Side-chain substitutions in a minibinder against holo-ACP synthase

The starting design was a 63-residue minibinder that sat with its third and fourth helices against holo-ACP synthase from Methanomicrobiales. All structures and binding effects here were computed, not measured.

Target sequence, possibly one domain of the enzyme: MILTGTDIISISRFDDKKLANKNFLDRCFTPAEQEYCLSKVNPAQHFAARFAGKEAVVKALSGLDITMDYRDIEILNRKNGRPCIVLHTKDEKILKIAERCDISLSHSESDATAFAVIDLRDTDRKIENSRIKD

Starting binder: MKLKELKRYVEKEKDLEKKKEKIKEFVPGQEEFEMVLDLVDVNEADLKNFIYFLGQHRPPEML

Here is the predicted structure of the unmutated complex.
Amino acid sequence: MILTGTDIISISRFDDKKLANKNFLDRCFTPAEQEYCLSKVNPAQHFAARFAGKEAVVKALSGLDITMDYRDIEILNRKNGRPCIVLHTKDEKILKIAERCDISLSHSESDATAFAVIDLRDTDRKIENSRIKD
Amino acid sequence: MKLKELKRYVEKEKDLEKKKEKIKEFVPGQEEFEMVLDLVDVNEADLKNFIYFLGQHRPPEML
Repeated sequence: MILTGTDIISISRFDDKKLANKNFLDRCFTPAEQEYCLSKVNPAQHFAARFAGKEAVVKALSGLDITMDYRDIEILNRKNGRPCIVLHTKDEKILKIAERCDISLSHSESDATAFAVIDLRDTDRKIENSRIKD
Repeated sequence: MKLKELKRYVEKEKDLEKKKEKIKEFVPGQEEFEMVLDLVDVNEADLKNFIYFLGQHRPPEML
């Protein structure tokens, strides 16, 4: 099974009032996400991309009837600039799902978008093999 | 209104805009929650997840 989610958000939704509200930022974004976004020339663009990424992951997880806090869906950059997802949870089932998550981010001047995938095809194959061995 | 009552209402209501309006009535008076709801798209998955978010961030006596 492959689960997907996509989201598009207007960068203007991350206005100066939201960016100045530390409580808003803290409820939605980790310290690492905030540090990354605020270091950029256009922080609103990067916050919008992260929030679109979180919503894309939410939509993909909804196929498993899983909900997660926005701050627990952390979107970081690898050294090569490629985005990655970290799911903050003690639930071992969700941690295994996280190993199969991937994400892509993009933007224009006005909008940020994200696409998330959860690839469970190996899990389906492992389930089938287990049944055969029983 | 308690969170269980909100969830029950949202489960029954089929109009997504009415769902969001009801969720807005439940949102705590703190400005940051309205800012988060402003970012939430009107669809089943995102509204359901926002209700979960509210449950995590509200004072226990309001649950």

On binder helix 3, Met35, Val36 and Leu39 gathered around the target's Phe24, while Glu31, Glu32 and Asp38 paired with target lysines and arginines. Helix 4 ran from the target's Lys59 past Thr67 and Tyr70 to Arg27. Each candidate made one substitution in the parent, meaning the best design at that point.

Candidate 1. Asp41→Leu was predicted to impair binding severely. In the loop between the binder's two contact helices, Asp41 had sat near the like-charged target Asp7. Leucine found no lasting partner, and the binder also lost Asp46's salt bridge to target Lys59 and Asn49's packing against target Thr67. A hydrophobic side chain probably suited this polar patch poorly.

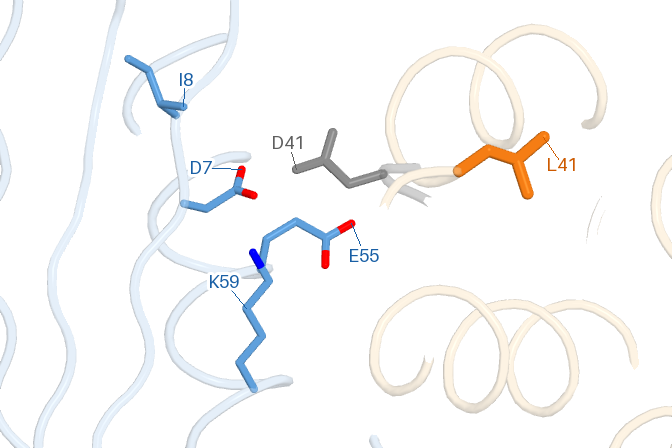
Asp41→Leu, with the old side chain gray, the new one orange, and target Asp7, Ile8, Glu55 and Lys59 blue. The close-ups each come from a single predicted structure, whose polar contacts are dashed; the description keeps to bonds found in a majority of the models.

Candidate 2. For His57→Glu, the call was that predicted binding went down. The helix 4 histidine had rested against target Arg27 and Asp69 and hydrogen-bonded to both, whereas glutamate only grazed Arg27. Some contacts formed elsewhere, but binder Glu32 lost its salt bridge to that arginine. An acid was plausibly a poor neighbor for Asp69, and histidine stayed.

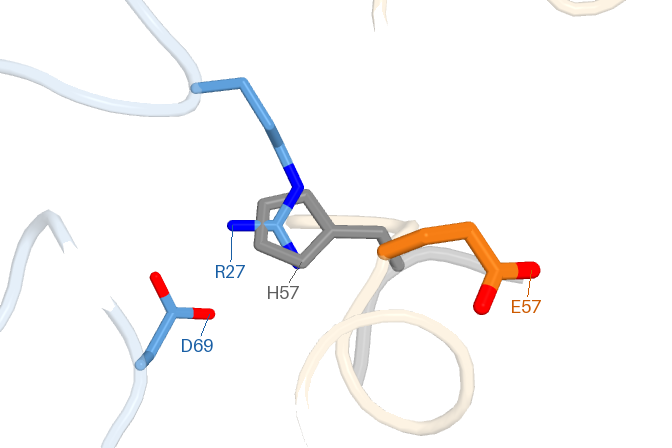
His57→Glu beside target Arg27 and Asp69.

Candidate 3. With Glu32→Lys, modelled target engagement fell far below the parent's. The helix 3 glutamate had lain against target Asn23, Phe24 and Arg27, forming a salt bridge with the last. The variant could not be placed reliably, so its contacts were unknown. Repulsion between the lysine and Arg27 was a reasonable guess.

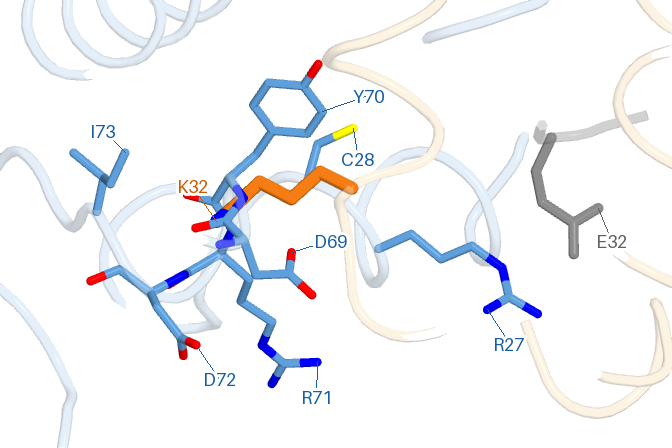
Glu32→Lys, with the variant laid onto the parent's pose and target residues including Arg27, Cys28 and Tyr70.

Candidate 4. Next came Lys2→Thr, which did little to predicted binding. Neither residue kept hold of the target from this loop at the binder's N terminus, and the parent was retained.

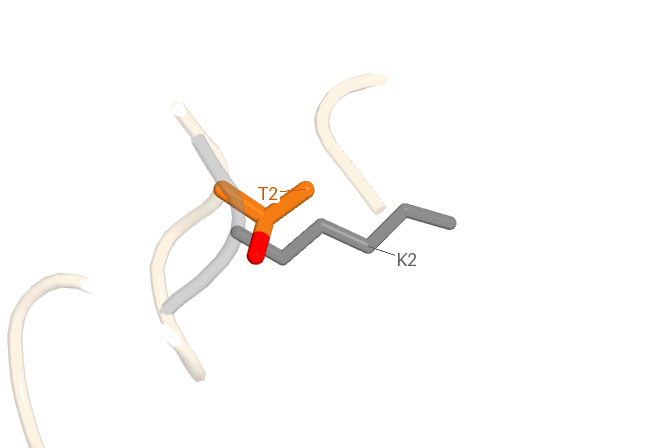
Lys2→Thr, with no target residue near enough to draw.

Candidate 5. Binding after Asp46→Ser was predicted to improve. On helix 4, the aspartate had formed a salt bridge with target Lys59, but it also sat close to two target acids, Asp7 and Glu55. Serine hydrogen-bonded to Glu55 instead. Binder Asp41 now leaned on Lys59, while binder Lys48 came away from target Thr67. Replacing a repelled charge with a small hydrogen-bond donor probably outweighed the lost salt bridge. This became the parent.

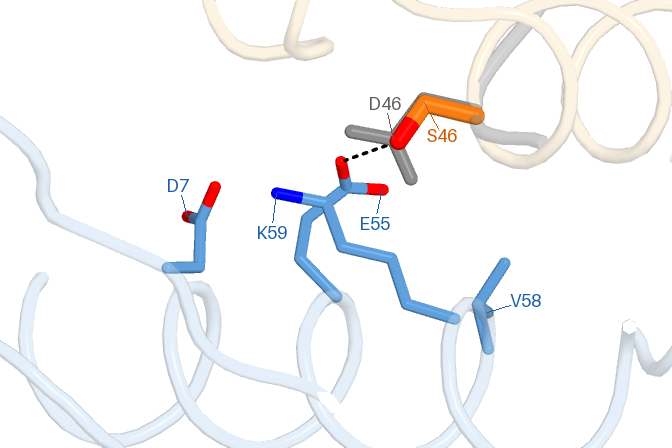
Asp46→Ser among target Asp7, Glu55, Val58 and Lys59.

Candidate 6. Pro28→Lys came out as a predicted improvement in binding. Neither residue at this binder loop position touched the target consistently, and binder Glu32 actually lost its packing and salt bridge with target Arg27. The contacts did not explain the gain. Lys28 was carried forward alongside Ser46.

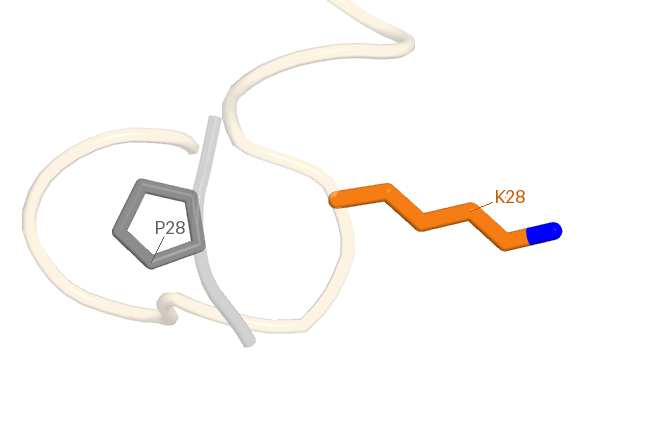
Pro28→Lys, with the old binder laid onto the new pose and no target residue within drawing range.

Candidate 7. The computed call for Asn49→Met was that binding stayed flat. The helix 4 asparagine had touched target Val58 and Thr67 and hydrogen-bonded to the backbone of Met68. Methionine lay against target Lys54, Val58 and Tyr70, while binder Glu32 and Tyr52 picked up target Asn21 and Asp69, respectively. The new packing may have just offset the lost hydrogen bond, and Asn49 stayed.

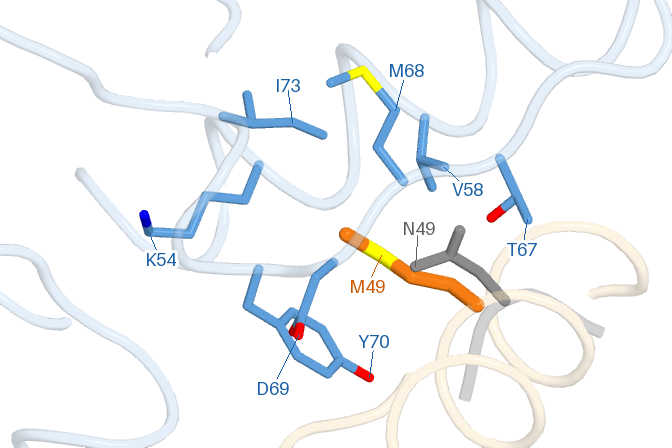
Asn49→Met with target residues including Lys54, Val58, Thr67, Met68 and Tyr70.

Candidate 8. Gln56→Arg left modelled engagement comparable to the parent's. Glutamine on helix 4 had only brushed target Asp69, whereas arginine formed salt bridges with Asp69 and Asp72. Surface ion pairs often barely repay the cost of shedding water, which may have applied here. The arginine was not kept.

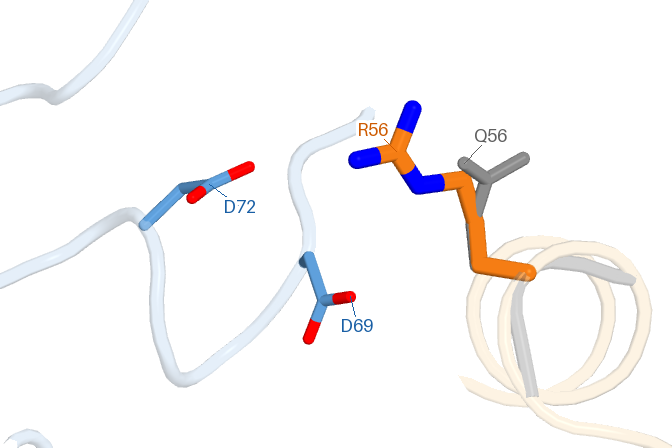
Gln56→Arg near target Asp69 and Asp72.

Candidate 9. As for Glu31→Gln, it made no appreciable difference to predicted binding. This helix 3 position gave up a salt bridge to target Lys17 for a hydrogen bond to target Asn21, which binder Glu32 also engaged. It looked like an even trade of polar contacts, and the parent stood.

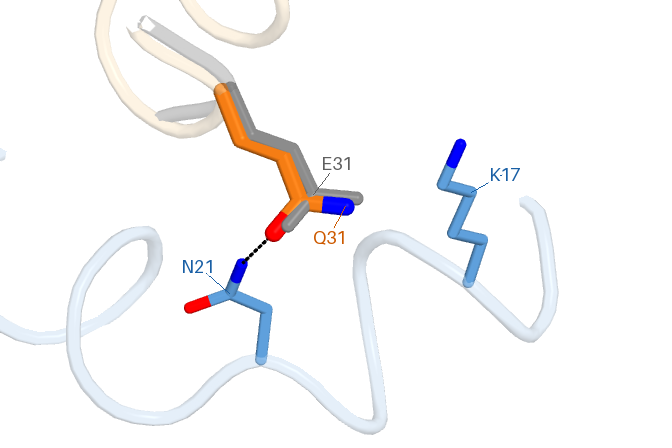
Glu31→Gln near target Lys17 and Asn21.

Candidate 10. Expected binding after Asp41→Ser was essentially unchanged. In this parent, the loop aspartate lay against target Lys59 in a salt bridge and made a backbone hydrogen bond to target Glu55, but remained near the acidic Asp7. Serine kept the backbone bond and hydrogen-bonded to both Asp7 and Lys59. Losing an attraction and a repulsion together may have cancelled out, and Asp41 stayed.

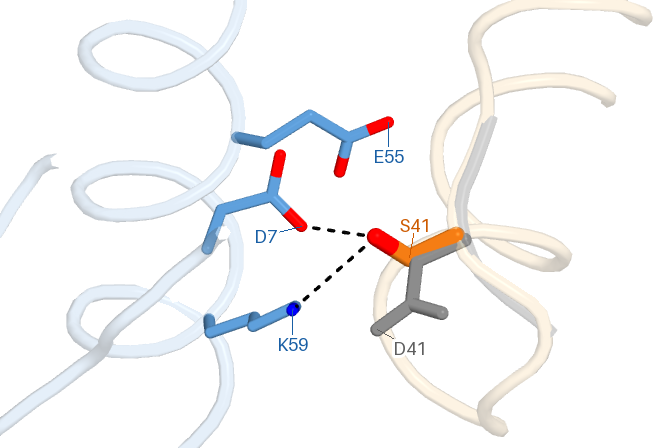
Asp41→Ser with target Asp7, Glu55 and Lys59.

Candidate 11. Asn43→Asp was a predicted wash. Either side chain reached from the binder loop to rest on target Lys59, and the added charge produced no salt bridge. Binder Glu32 gained contacts with target Asn21 to no evident benefit, so the substitution was dropped.

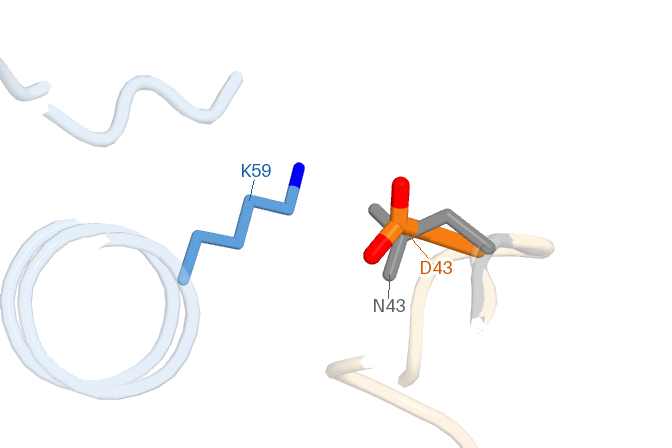
Asn43→Asp beside target Lys59.

Candidate 12. On Glu32→Pro, the verdict was that computed binding held level. Glutamate, by now without its salt bridge, had touched target Asn23 and Phe24. Proline kept only Asn23, while binder Asp38 added packing against target Arg13. Proline is often tolerated in a helix's first turn, which may explain why it cost so little. It was not carried forward.

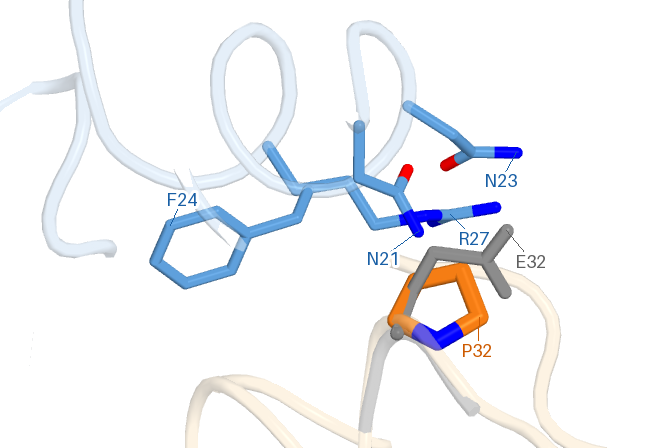
Glu32→Pro with target Asn21, Asn23, Phe24 and Arg27.

Candidate 13. With Gln30→Ser, predicted engagement about matched the parent's. This loop glutamine had hydrogen-bonded to target Arg27 in the starting design but had no persistent partner in the current parent, and serine found none either. Binder Glu31 gained a hydrogen bond to target Asn21, and the parent stayed as it was.

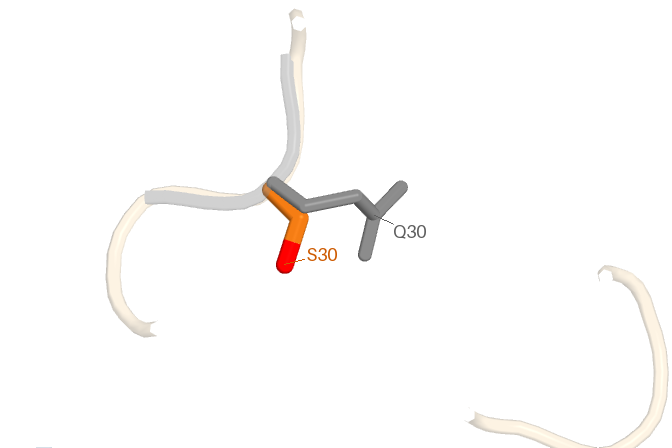
Gln30→Ser, with no target residue close enough to appear.

Candidate 14. Then there was Asp41→Thr, which hardly moved predicted binding. Like serine, threonine replaced the charged interactions with hydrogen bonds to target Asp7 and Lys59 and kept the backbone bond to Glu55. It also stayed against Lys59, although binder Ala45 lost that contact. It was not adopted, but suggested that polarity mattered more here than charge.

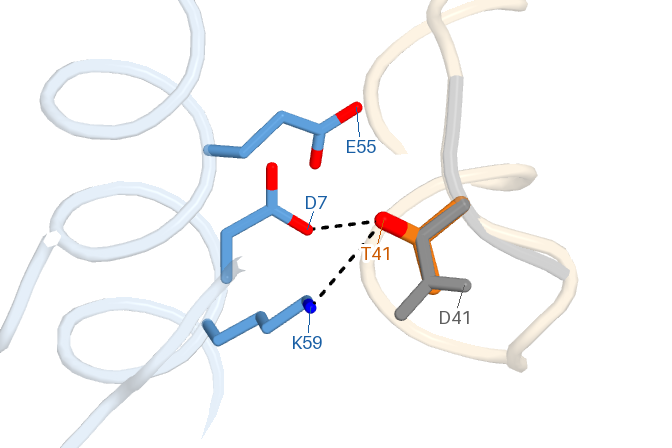
Asp41→Thr with target Asp7, Glu55 and Lys59.

Candidate 15. Modelled binding after Arg58→Leu improved. In the loop following binder helix 4, neither side chain made a sustained target contact, so the interface offered no direct explanation. Leu58 joined Lys28 and Ser46 in the parent.

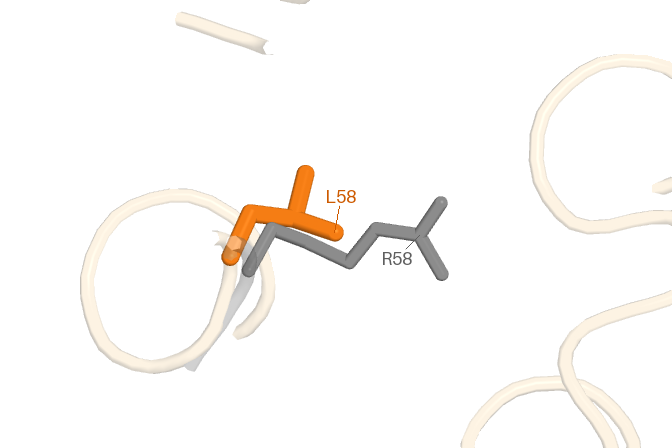
Arg58→Leu, with no target residue near enough to show.

Candidate 16. The call for Phe33→Tyr was no real change in predicted binding. The helix 3 ring still lay against target Arg27 and now hydrogen-bonded to it as well. Binder Glu32 regained its salt bridge to that arginine, and binder His57 settled against target Asp69. The shared aromatic ring may already have supplied what mattered, and Phe33 stayed.

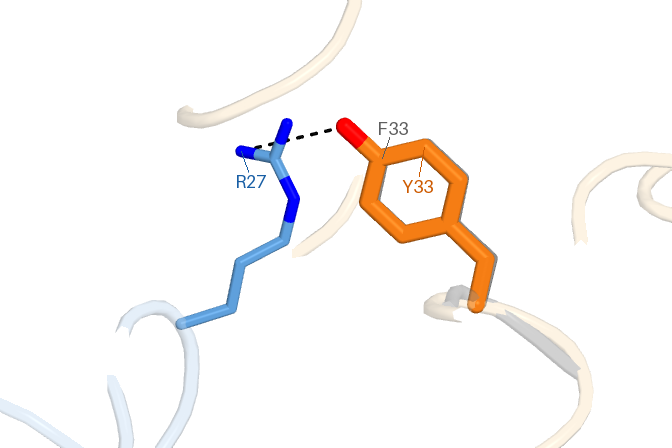
Phe33→Tyr beside target Arg27.

The best design overall was candidate 15, which combined Pro28→Lys, Asp46→Ser and Arg58→Leu and was predicted to bind far better than the start.

Final binder: MKLKELKRYVEKEKDLEKKKEKIKEFVKGQEEFEMVLDLVDVNEASLKNFIYFLGQHLPPEML

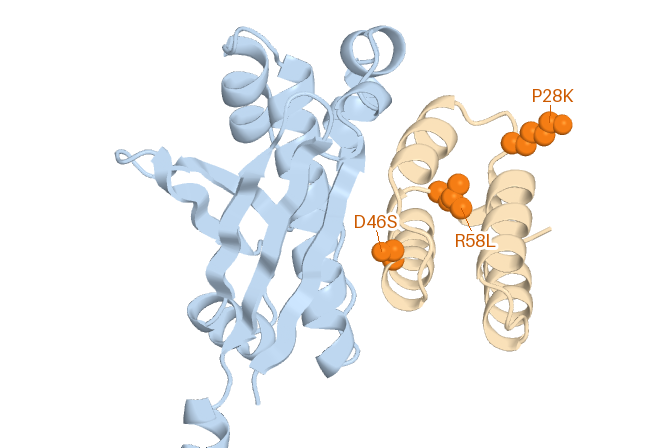
The whole final complex, with the target pale blue, the binder pale orange, and the side chains that differ from the start as orange spheres.

The predictions favored a binder with hydrophobic Met35, Val36 and Leu39 around target Phe24, aromatic Phe33 and Phe53 against target Arg27, and Tyr52 along target Thr67 and Met68. Binder Asp38 paired with target Arg13 and Lys18, and binder Lys48 with target Asp65. Of these binder positions only 33 was varied, so their importance was inferred from the modelled structure.

Facing the target's Asp7, Glu55 and Lys59, the predictions preferred neutral serine to aspartate at binder position 46, and a small polar residue at 41, whether aspartate, serine or threonine. They also favored histidine at 57, spanning target Arg27 and Asp69, along with lysine at 28 and leucine at 58 for reasons the contacts did not reveal. Extra salt bridges at 56 or a hydrogen bond at 33 brought no predicted gain. The choices to avoid were glutamate at 57 and, above all, leucine at 41 and lysine at 32.